Student: A leucine at the end of a helix, just before a short glycine-isoleucine loop, marks this site on a methyl-accepting chemotaxis protein from Glycomyces. The target sequence, possibly a single domain, is: MASIDEVIASISANLDSVNELQGQIEASKAQVEEVLGQVQSLGIEAAANTLSVSKEQLEESSAMAAALVSKLEESRNSAETAKQA

The starting design, a 68-residue minibinder, is: DSSSESSESLREKKKVLLNQLEELAKSGSGEVAEIADKFRKLFKSSPPNPTTIFILSILVSALKEKAS

The two are predicted to dock like this:
Amino acid sequence: MASIDEVIASISANLDSVNELQGQIEASKAQVEEVLGQVQSLGIEAAANTLSVSKEQLEESSAMAAALVSKLEESRNSAETAKQA
Amino acid sequence: DSSSESSESLREKKKVLLNQLEELAKSGSGEVAEIADKFRKLFKSSPPNPTTIFILSILVSALKEKAS
Repeated sequence: MASIDEVIASISANLDSVNELQGQIEASKAQVEEVLGQVQSLGIEAAANTLSVSKEQLEESSAMAAALVSKLEESRNSAETAKQA
Repeated sequence: DSSSESSESLREKKKVLLNQLEELAKSGSGEVAEIADKFRKLFKSSPPNPTTIFILSILVSALKEKAS
């Protein structure tokens, strides 16, 4: 039977994993932005449009990861409250 | 069916794309050559995952178009 302490530790591990994933998404976005800037400076519209769409998708993915972090923090707070009760 | 992208296939694609950037760095105009060399070095250490291959493919195509 998992204790409340074990549940809290599990949520904390999941938070670490999601934060790491969000960092990876932001790194990918930075690489896309760097290449996008160069492609735009060269005036290559088709490549710029493709990279801009990819950047937008990475921005959305990062926002989804942030929302998941917020929800996991709420779950951990609830478990902490139950432990204090 | 190995049509799913294997680690070996991704490594080969990265190698080809980096070689194409190297060629552009050697024979391209100043701006194209500078950009090709910058990103060849940047992506050399990147893991050969689908995102890296996607970005490299777009970059190589754009530089070749500019060089033509």

How do they meet?

Tutor: That leucine is target L42. The binder's second helix lies along the target from Q31 to L42, while its third reaches across target V35, the loop and the following helix. The structures are computed, and each substitution's effect is inferred from how a model rates the interface, with nothing measured.

Student: What does I58V do in the binder's third helix?

Tutor: I58 rests against target A47, T50 and L51. With valine, computed binding goes up, and this variant becomes the template, the design on which further substitutions are made. V58 keeps target A47 and L51, so a smaller branched side chain may fit more comfortably against that helix.

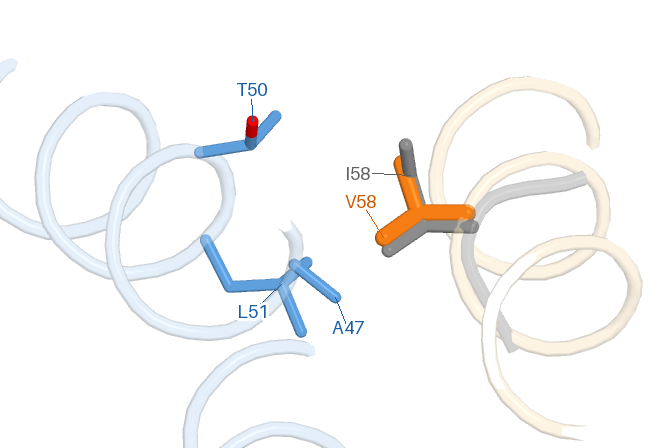
Binder I58V is shown beside target A47, T50 and L51, with the old side chain gray, the new one orange and target residues blue. Dashes in these pictures mark polar contacts in a single prediction; the discussion ignores those that don't recur across predictions.

Student: And reversing a charge in the second helix with E31K?

Tutor: Binder E31 leans on target L42. Predicted affinity is about the same, so the template stays. Lysine touches the same leucine, suggesting that this contact uses the side chain's carbon stem, whatever the charge at its tip.

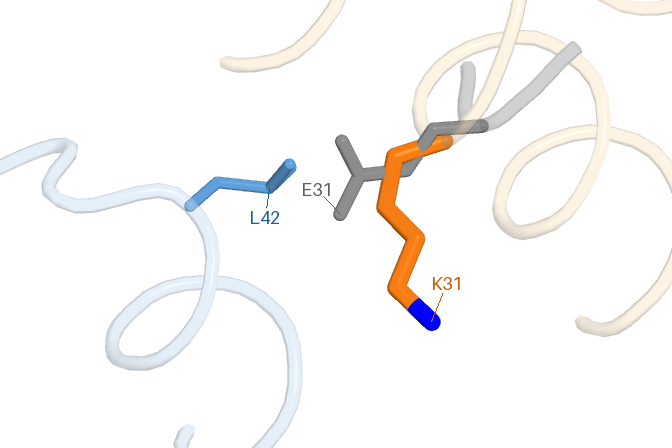
Binder E31K is shown next to target L42.

Student: What about I55V+L59E?

Tutor: In the third helix, binder I55 contacts target Q31, V32 and V35, and L59 also meets that V35. Computed binding goes down sharply. No reliable bound arrangement emerges, but trimming one hydrophobic side chain and charging another plausibly spoils the cover over target V35. Their separate effects are unknown.

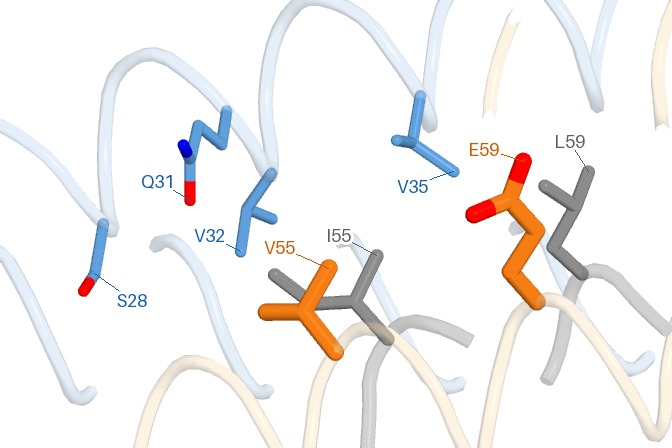
Binder I55V+L59E is shown with target S28, Q31, V32 and V35.

Student: How does K38A+F43W fare?

Tutor: Binder K38 forms a salt bridge with target E34, and F43, also in the second helix, lies against target Q31 and V35. Predicted affinity falls steeply, and the binder's placement becomes uncertain. Losing the charge pair, making room for the larger tryptophan ring, or both could be responsible.

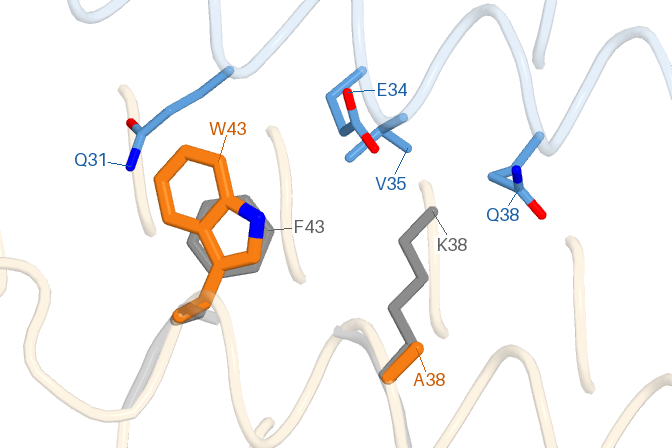
Binder K38A+F43W is laid onto the earlier design's pose, near target Q31, E34, V35 and Q38.

Student: What happens with F39L+S46A?

Tutor: Binder F39 spreads over target E34, V35 and Q38, while S46, in a binder loop, hydrogen-bonds to target Q31. Computed binding goes far down, leaving no dependable structure to inspect. Leucine lacks the ring's broad face and alanine lacks the hydroxyl, so either loss might matter.

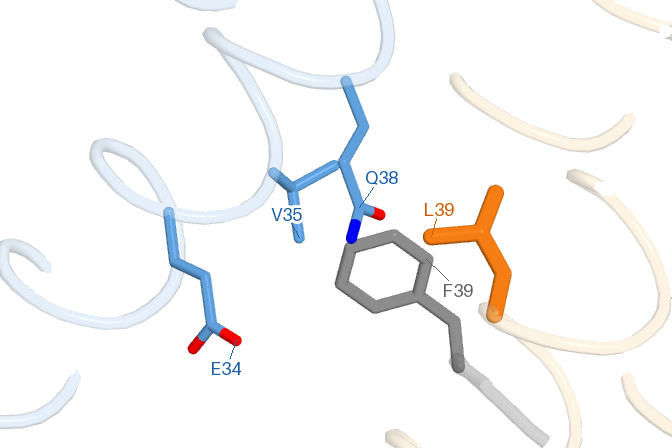
Binder F39L is shown with target E34, V35 and Q38.

Student: And S6V, in the first helix?

Tutor: Binder S6 has no lasting contact with the target. Predicted affinity falls, so the template keeps serine. Valine makes no stable contact either, and elsewhere binder K66 stops resting against target L42. The contacts don't explain how the effect travels that far.

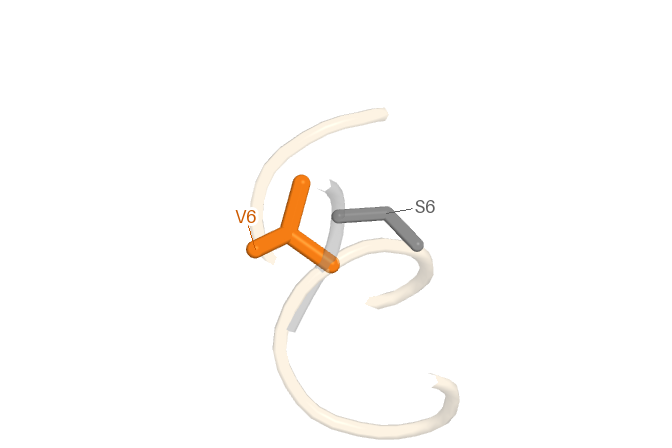
Binder S6V is shown with no target residue close enough to draw.

Student: What does S46P+V58W do?

Tutor: Binder S46 has that hydrogen bond to target Q31, and V58 sits against target A47 and L51. Computed binding goes down heavily, with no trustworthy placement of the binder. Tryptophan may be too large for the space between the helices, though proline also removes a hydroxyl and constrains the loop.

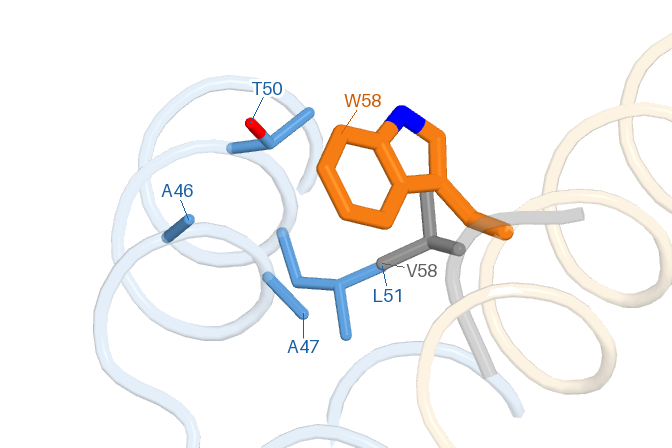
Binder V58W is shown with target A46, A47, T50 and L51.

Student: How about S9R+I35A?

Tutor: Binder S9, in the first helix, has no regular target partner, while I35, in the second, presses on target Q38 and L42. Predicted affinity rises, and both substitutions enter the template. A35 only grazes target L42 and I44, and the binder shifts. Its F39 trades target E34 and V35 for V39 and L42, its T51 gains a hydrogen bond to target S28, and its E31 leaves target L42. The smaller alanine may permit this reseating, but arginine's share can't be separated.

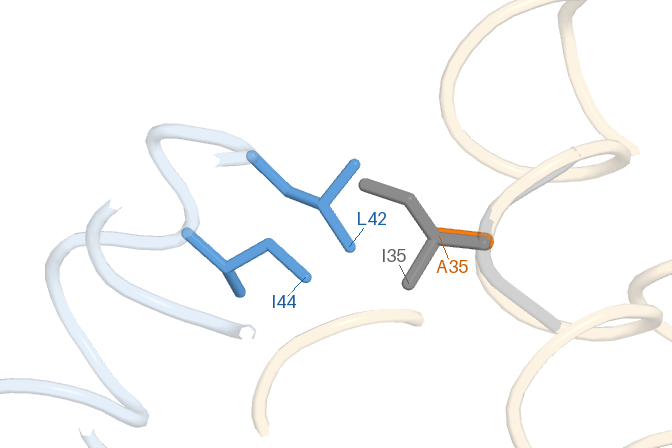
Binder I35A is shown near target L42 and I44, with the old binder laid onto the new pose.

Student: What comes of F39K?

Tutor: Binder F39 now lies over target Q38, V39 and L42. Computed binding holds roughly level, and the template is unchanged. Lysine makes a salt bridge with target E34 and a hydrogen bond to target Q38, while the binder shifts and its T51 loses target S28 and Q31. The new polar contacts may offset what is lost.

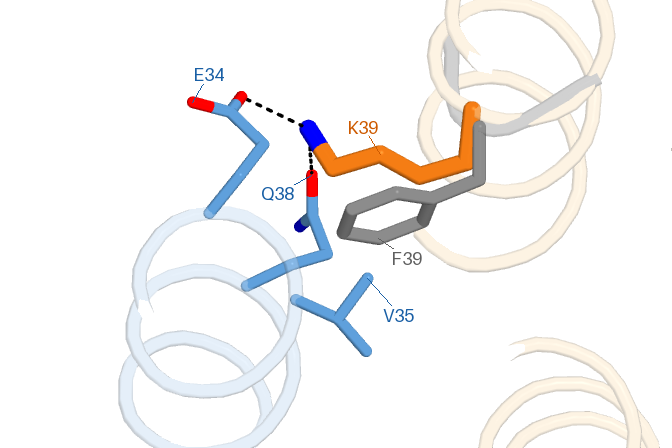
Binder F39K is shown near target E34, V35 and Q38, with the old binder laid onto the new pose.

Student: And S6V+E34K?

Tutor: Neither binder S6 nor binder E34 consistently touches the target. Computed binding goes up, making this the template. The new residues form no lasting contacts either. Lysine might suit the target's net negative charge, but that is a guess. S6V alone is unfavorable on an earlier template, so with the background changed, neither substitution can take the credit.

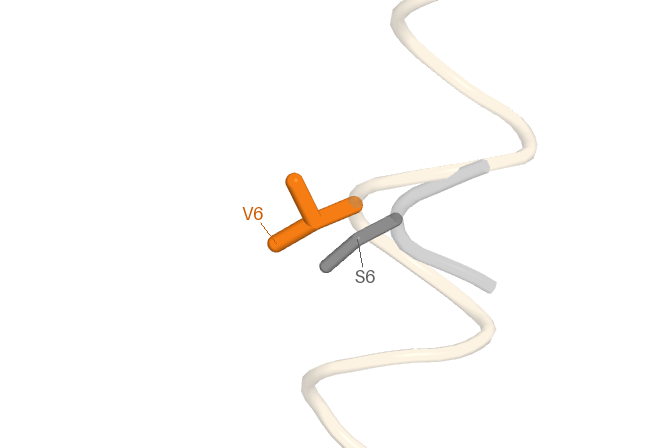
Binder S6V is shown without target residues, none being near enough to draw.

Student: What about I55L?

Tutor: Binder I55 still nestles against target Q31, V32 and V35. Predicted affinity falls a long way. Leucine keeps those partners and adds target L51, while binder A62 loses target A46. That hardly explains so large a drop, but isoleucine's branching near the backbone may set a fit that leucine cannot copy.

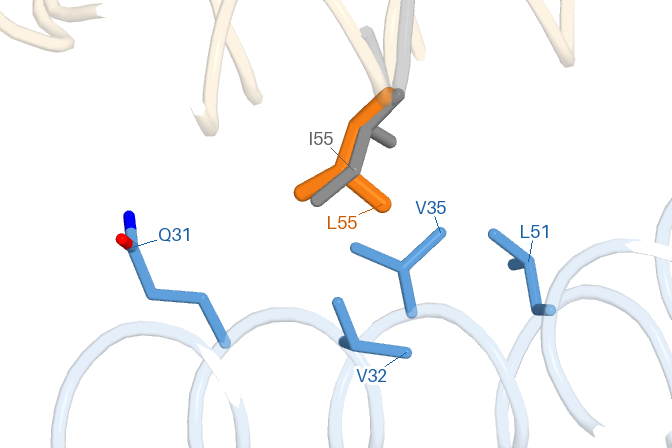
Binder I55L is shown with target Q31, V32, V35 and L51.

Student: How does F43L turn out?

Tutor: In this template, binder F43 covers target V35. With leucine, computed binding goes down. L43 merely brushes target Q31. Binder F39 picks up target V35 and binder F54 picks up target T50, but binder A62 loses target A46. Leucine probably lacks the reach to replace the ring.

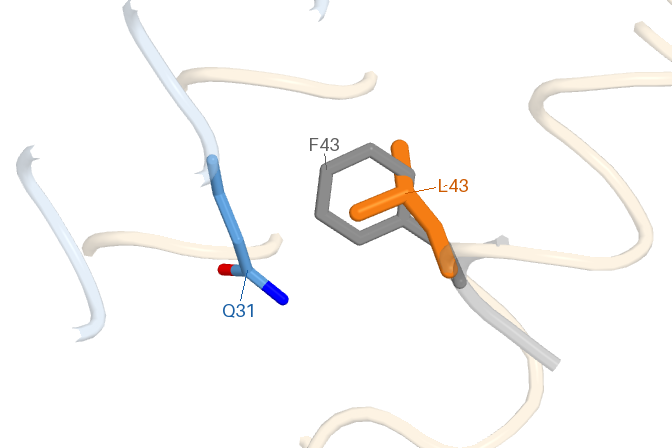
Binder F43L is shown near target Q31, with the old binder laid onto the new pose.

Student: And F39Q+L59Y?

Tutor: Binder F39 contacts target Q38, V39 and L42, and binder L59 contacts target V35. There is a large fall in predicted affinity. Glutamine hydrogen-bonds to target E34 and Q38, while tyrosine meets target V35 and V39 and also bonds to Q38. The binder shifts, pulling its T51 off target S28 and Q31 and its F54 off target S54. The added hydrogen bonds apparently cannot repay the altered fit, whichever substitution causes it.

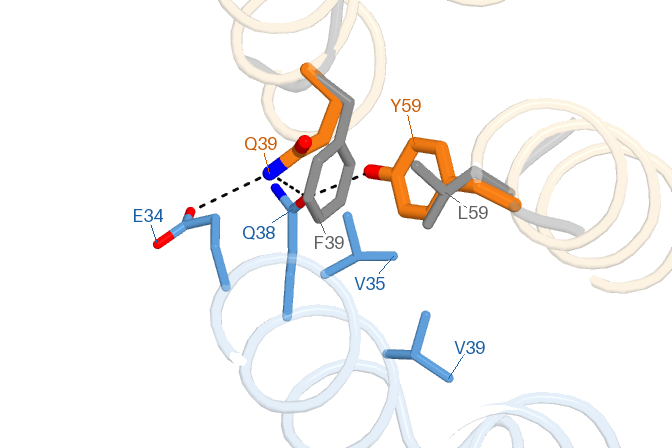
Binder F39Q+L59Y is shown near target E34, V35, Q38 and V39, with the old binder laid onto the new pose.

Student: What does L42Q do in the binder's second helix?

Tutor: The binder's own L42 makes only glancing contact with target Q38. Predicted affinity rises, and the template takes the glutamine. Q42 hydrogen-bonds to target Q38, so an amide probably suits this polar neighbor better than a hydrocarbon with little to rest against.

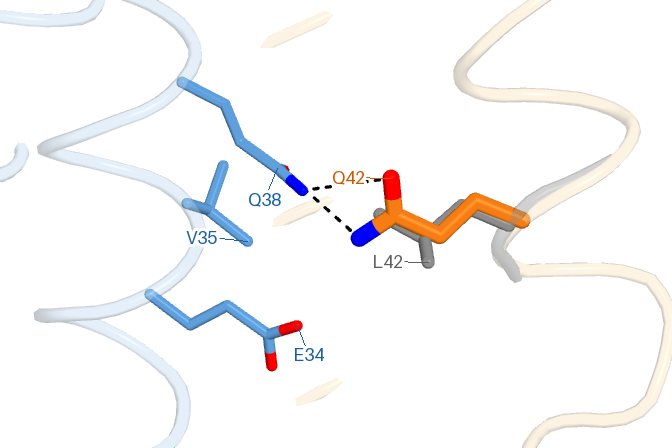
Binder L42Q is shown with target E34, V35 and Q38.

Student: What happens with L63Y?

Tutor: Binder L63, in the third helix, touches I44 in the target's loop. Computed binding goes down. Tyrosine keeps that contact, reaches target L42 and hydrogen-bonds to target Q38, but the binder moves. Its K38 and F39 lose target L42, and F39 also loses target V39. That packing may be worth more than the contacts gained.

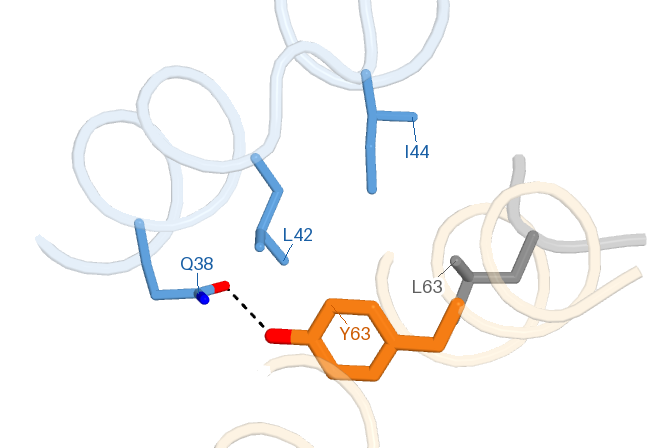
Binder L63Y is shown with target Q38, L42 and I44.

Student: And next door, A62G?

Tutor: Binder A62 faces target A46 and A47. Predicted affinity hardly moves, so alanine stays. Glycine only skims those residues and target I44, and binder K38 loses target L42. Binder K66, however, gains contact with target I44 and a hydrogen bond to the backbone of target G43, which may compensate.

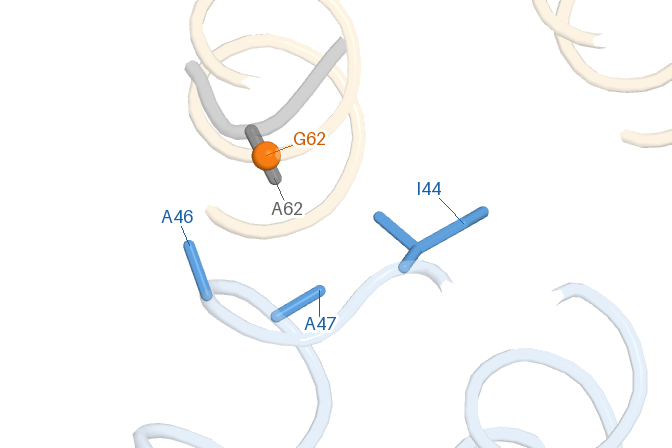
Binder A62G is shown with target I44, A46 and A47.

Student: How about S45T?

Tutor: S45 sits in a binder loop without a persistent target partner. Computed binding is essentially unchanged, and the template keeps serine. Threonine finds no partner either, so its extra methyl group probably matters little to the interface.

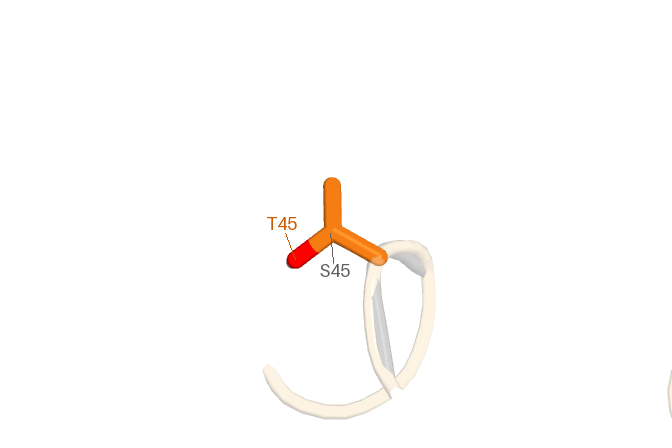
Binder S45T is shown with no target residue close enough to draw.

Student: What does V58Y do?

Tutor: Binder V58 now fits against target A47, T50 and L51. Predicted affinity falls sharply, and no convincing complex emerges. Crowding is the likely cause, consistent with valine's advantage over isoleucine and with the variant carrying tryptophan here.

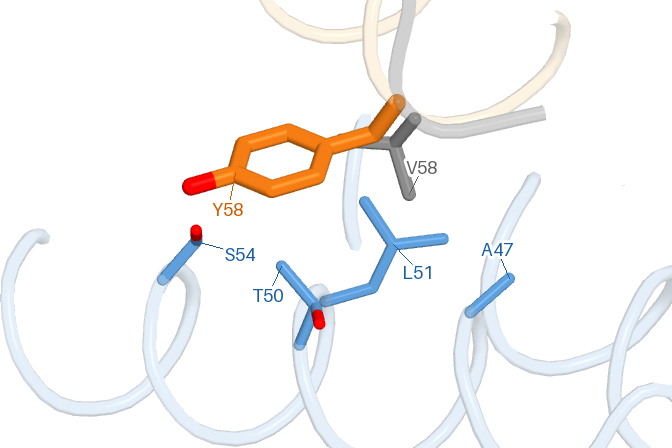
Binder V58Y is shown with target A47, T50, L51 and S54.

Student: And K38T+F54T?

Tutor: Binder K38 lies along target L42, and binder F54 against target S54. Computed binding goes down. Neither threonine holds a target contact, and binder L63 loses target I44. Both replacements may be too short to span the gap, though their individual costs are unknown.

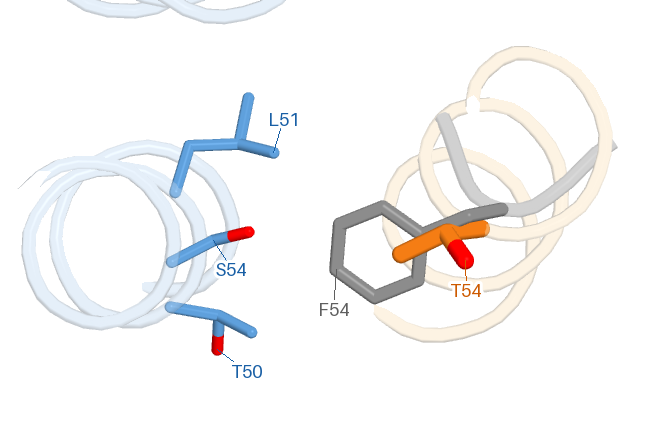
Binder F54T is shown with target T50, L51 and S54.

Student: Which design comes out best overall?

Tutor: The template carrying S6V+S9R+E34K+I35A+L42Q+I58V, whose predicted affinity is far above the start's and whose interface is modelled with confidence. Its sequence is: DSSSEVSERLREKKKVLLNQLEELAKSGSGEVAKAADKFRKQFKSSPPNPTTIFILSVLVSALKEKAS

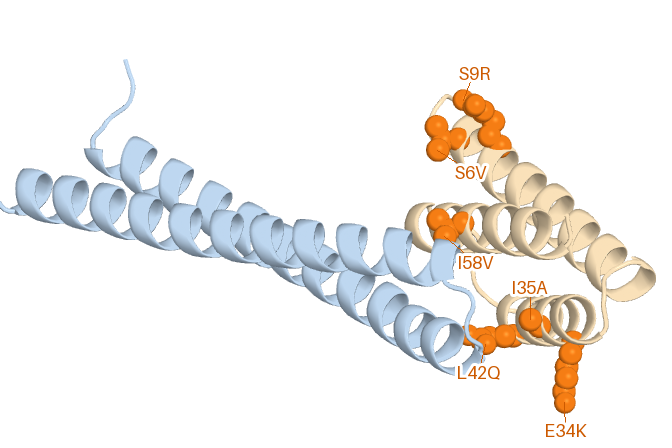
The final complex is shown with the target pale blue, the binder pale orange and side chains that differ from the start as orange spheres.

Student: So what does this target want from a binder?

Tutor: The predictions favor a closely fitted hydrophobic center. Binder F43, I55 and L59 surround target V35, with phenylalanine preferred to leucine at 43 and isoleucine strongly preferred to it at 55. Opposite target A47, the binder does well with small side chains, V58 and A62, though glycine is tolerated at 62. Binder L63 and F54 flank these, on target I44 and S54 respectively.

Target L42 is covered by binder K38 and F39, although lysine at 39 does about as well through polar contacts. Around the edge, the favored design has hydrogen bonds from binder Q42 to target Q38, binder T51 to target S28 and binder T52 to target Q31. Binder A35 with R9, and V6 with K34, are supported only as pairs.

The predictions argue against large rings at binder 58 and tyrosine at 63. Less certainly, because these come in paired substitutions, they disfavor glutamate or tyrosine at 59 and shortening 38 and 54. They favor adding a hydrogen bond where it leaves the hydrophobic fit undisturbed.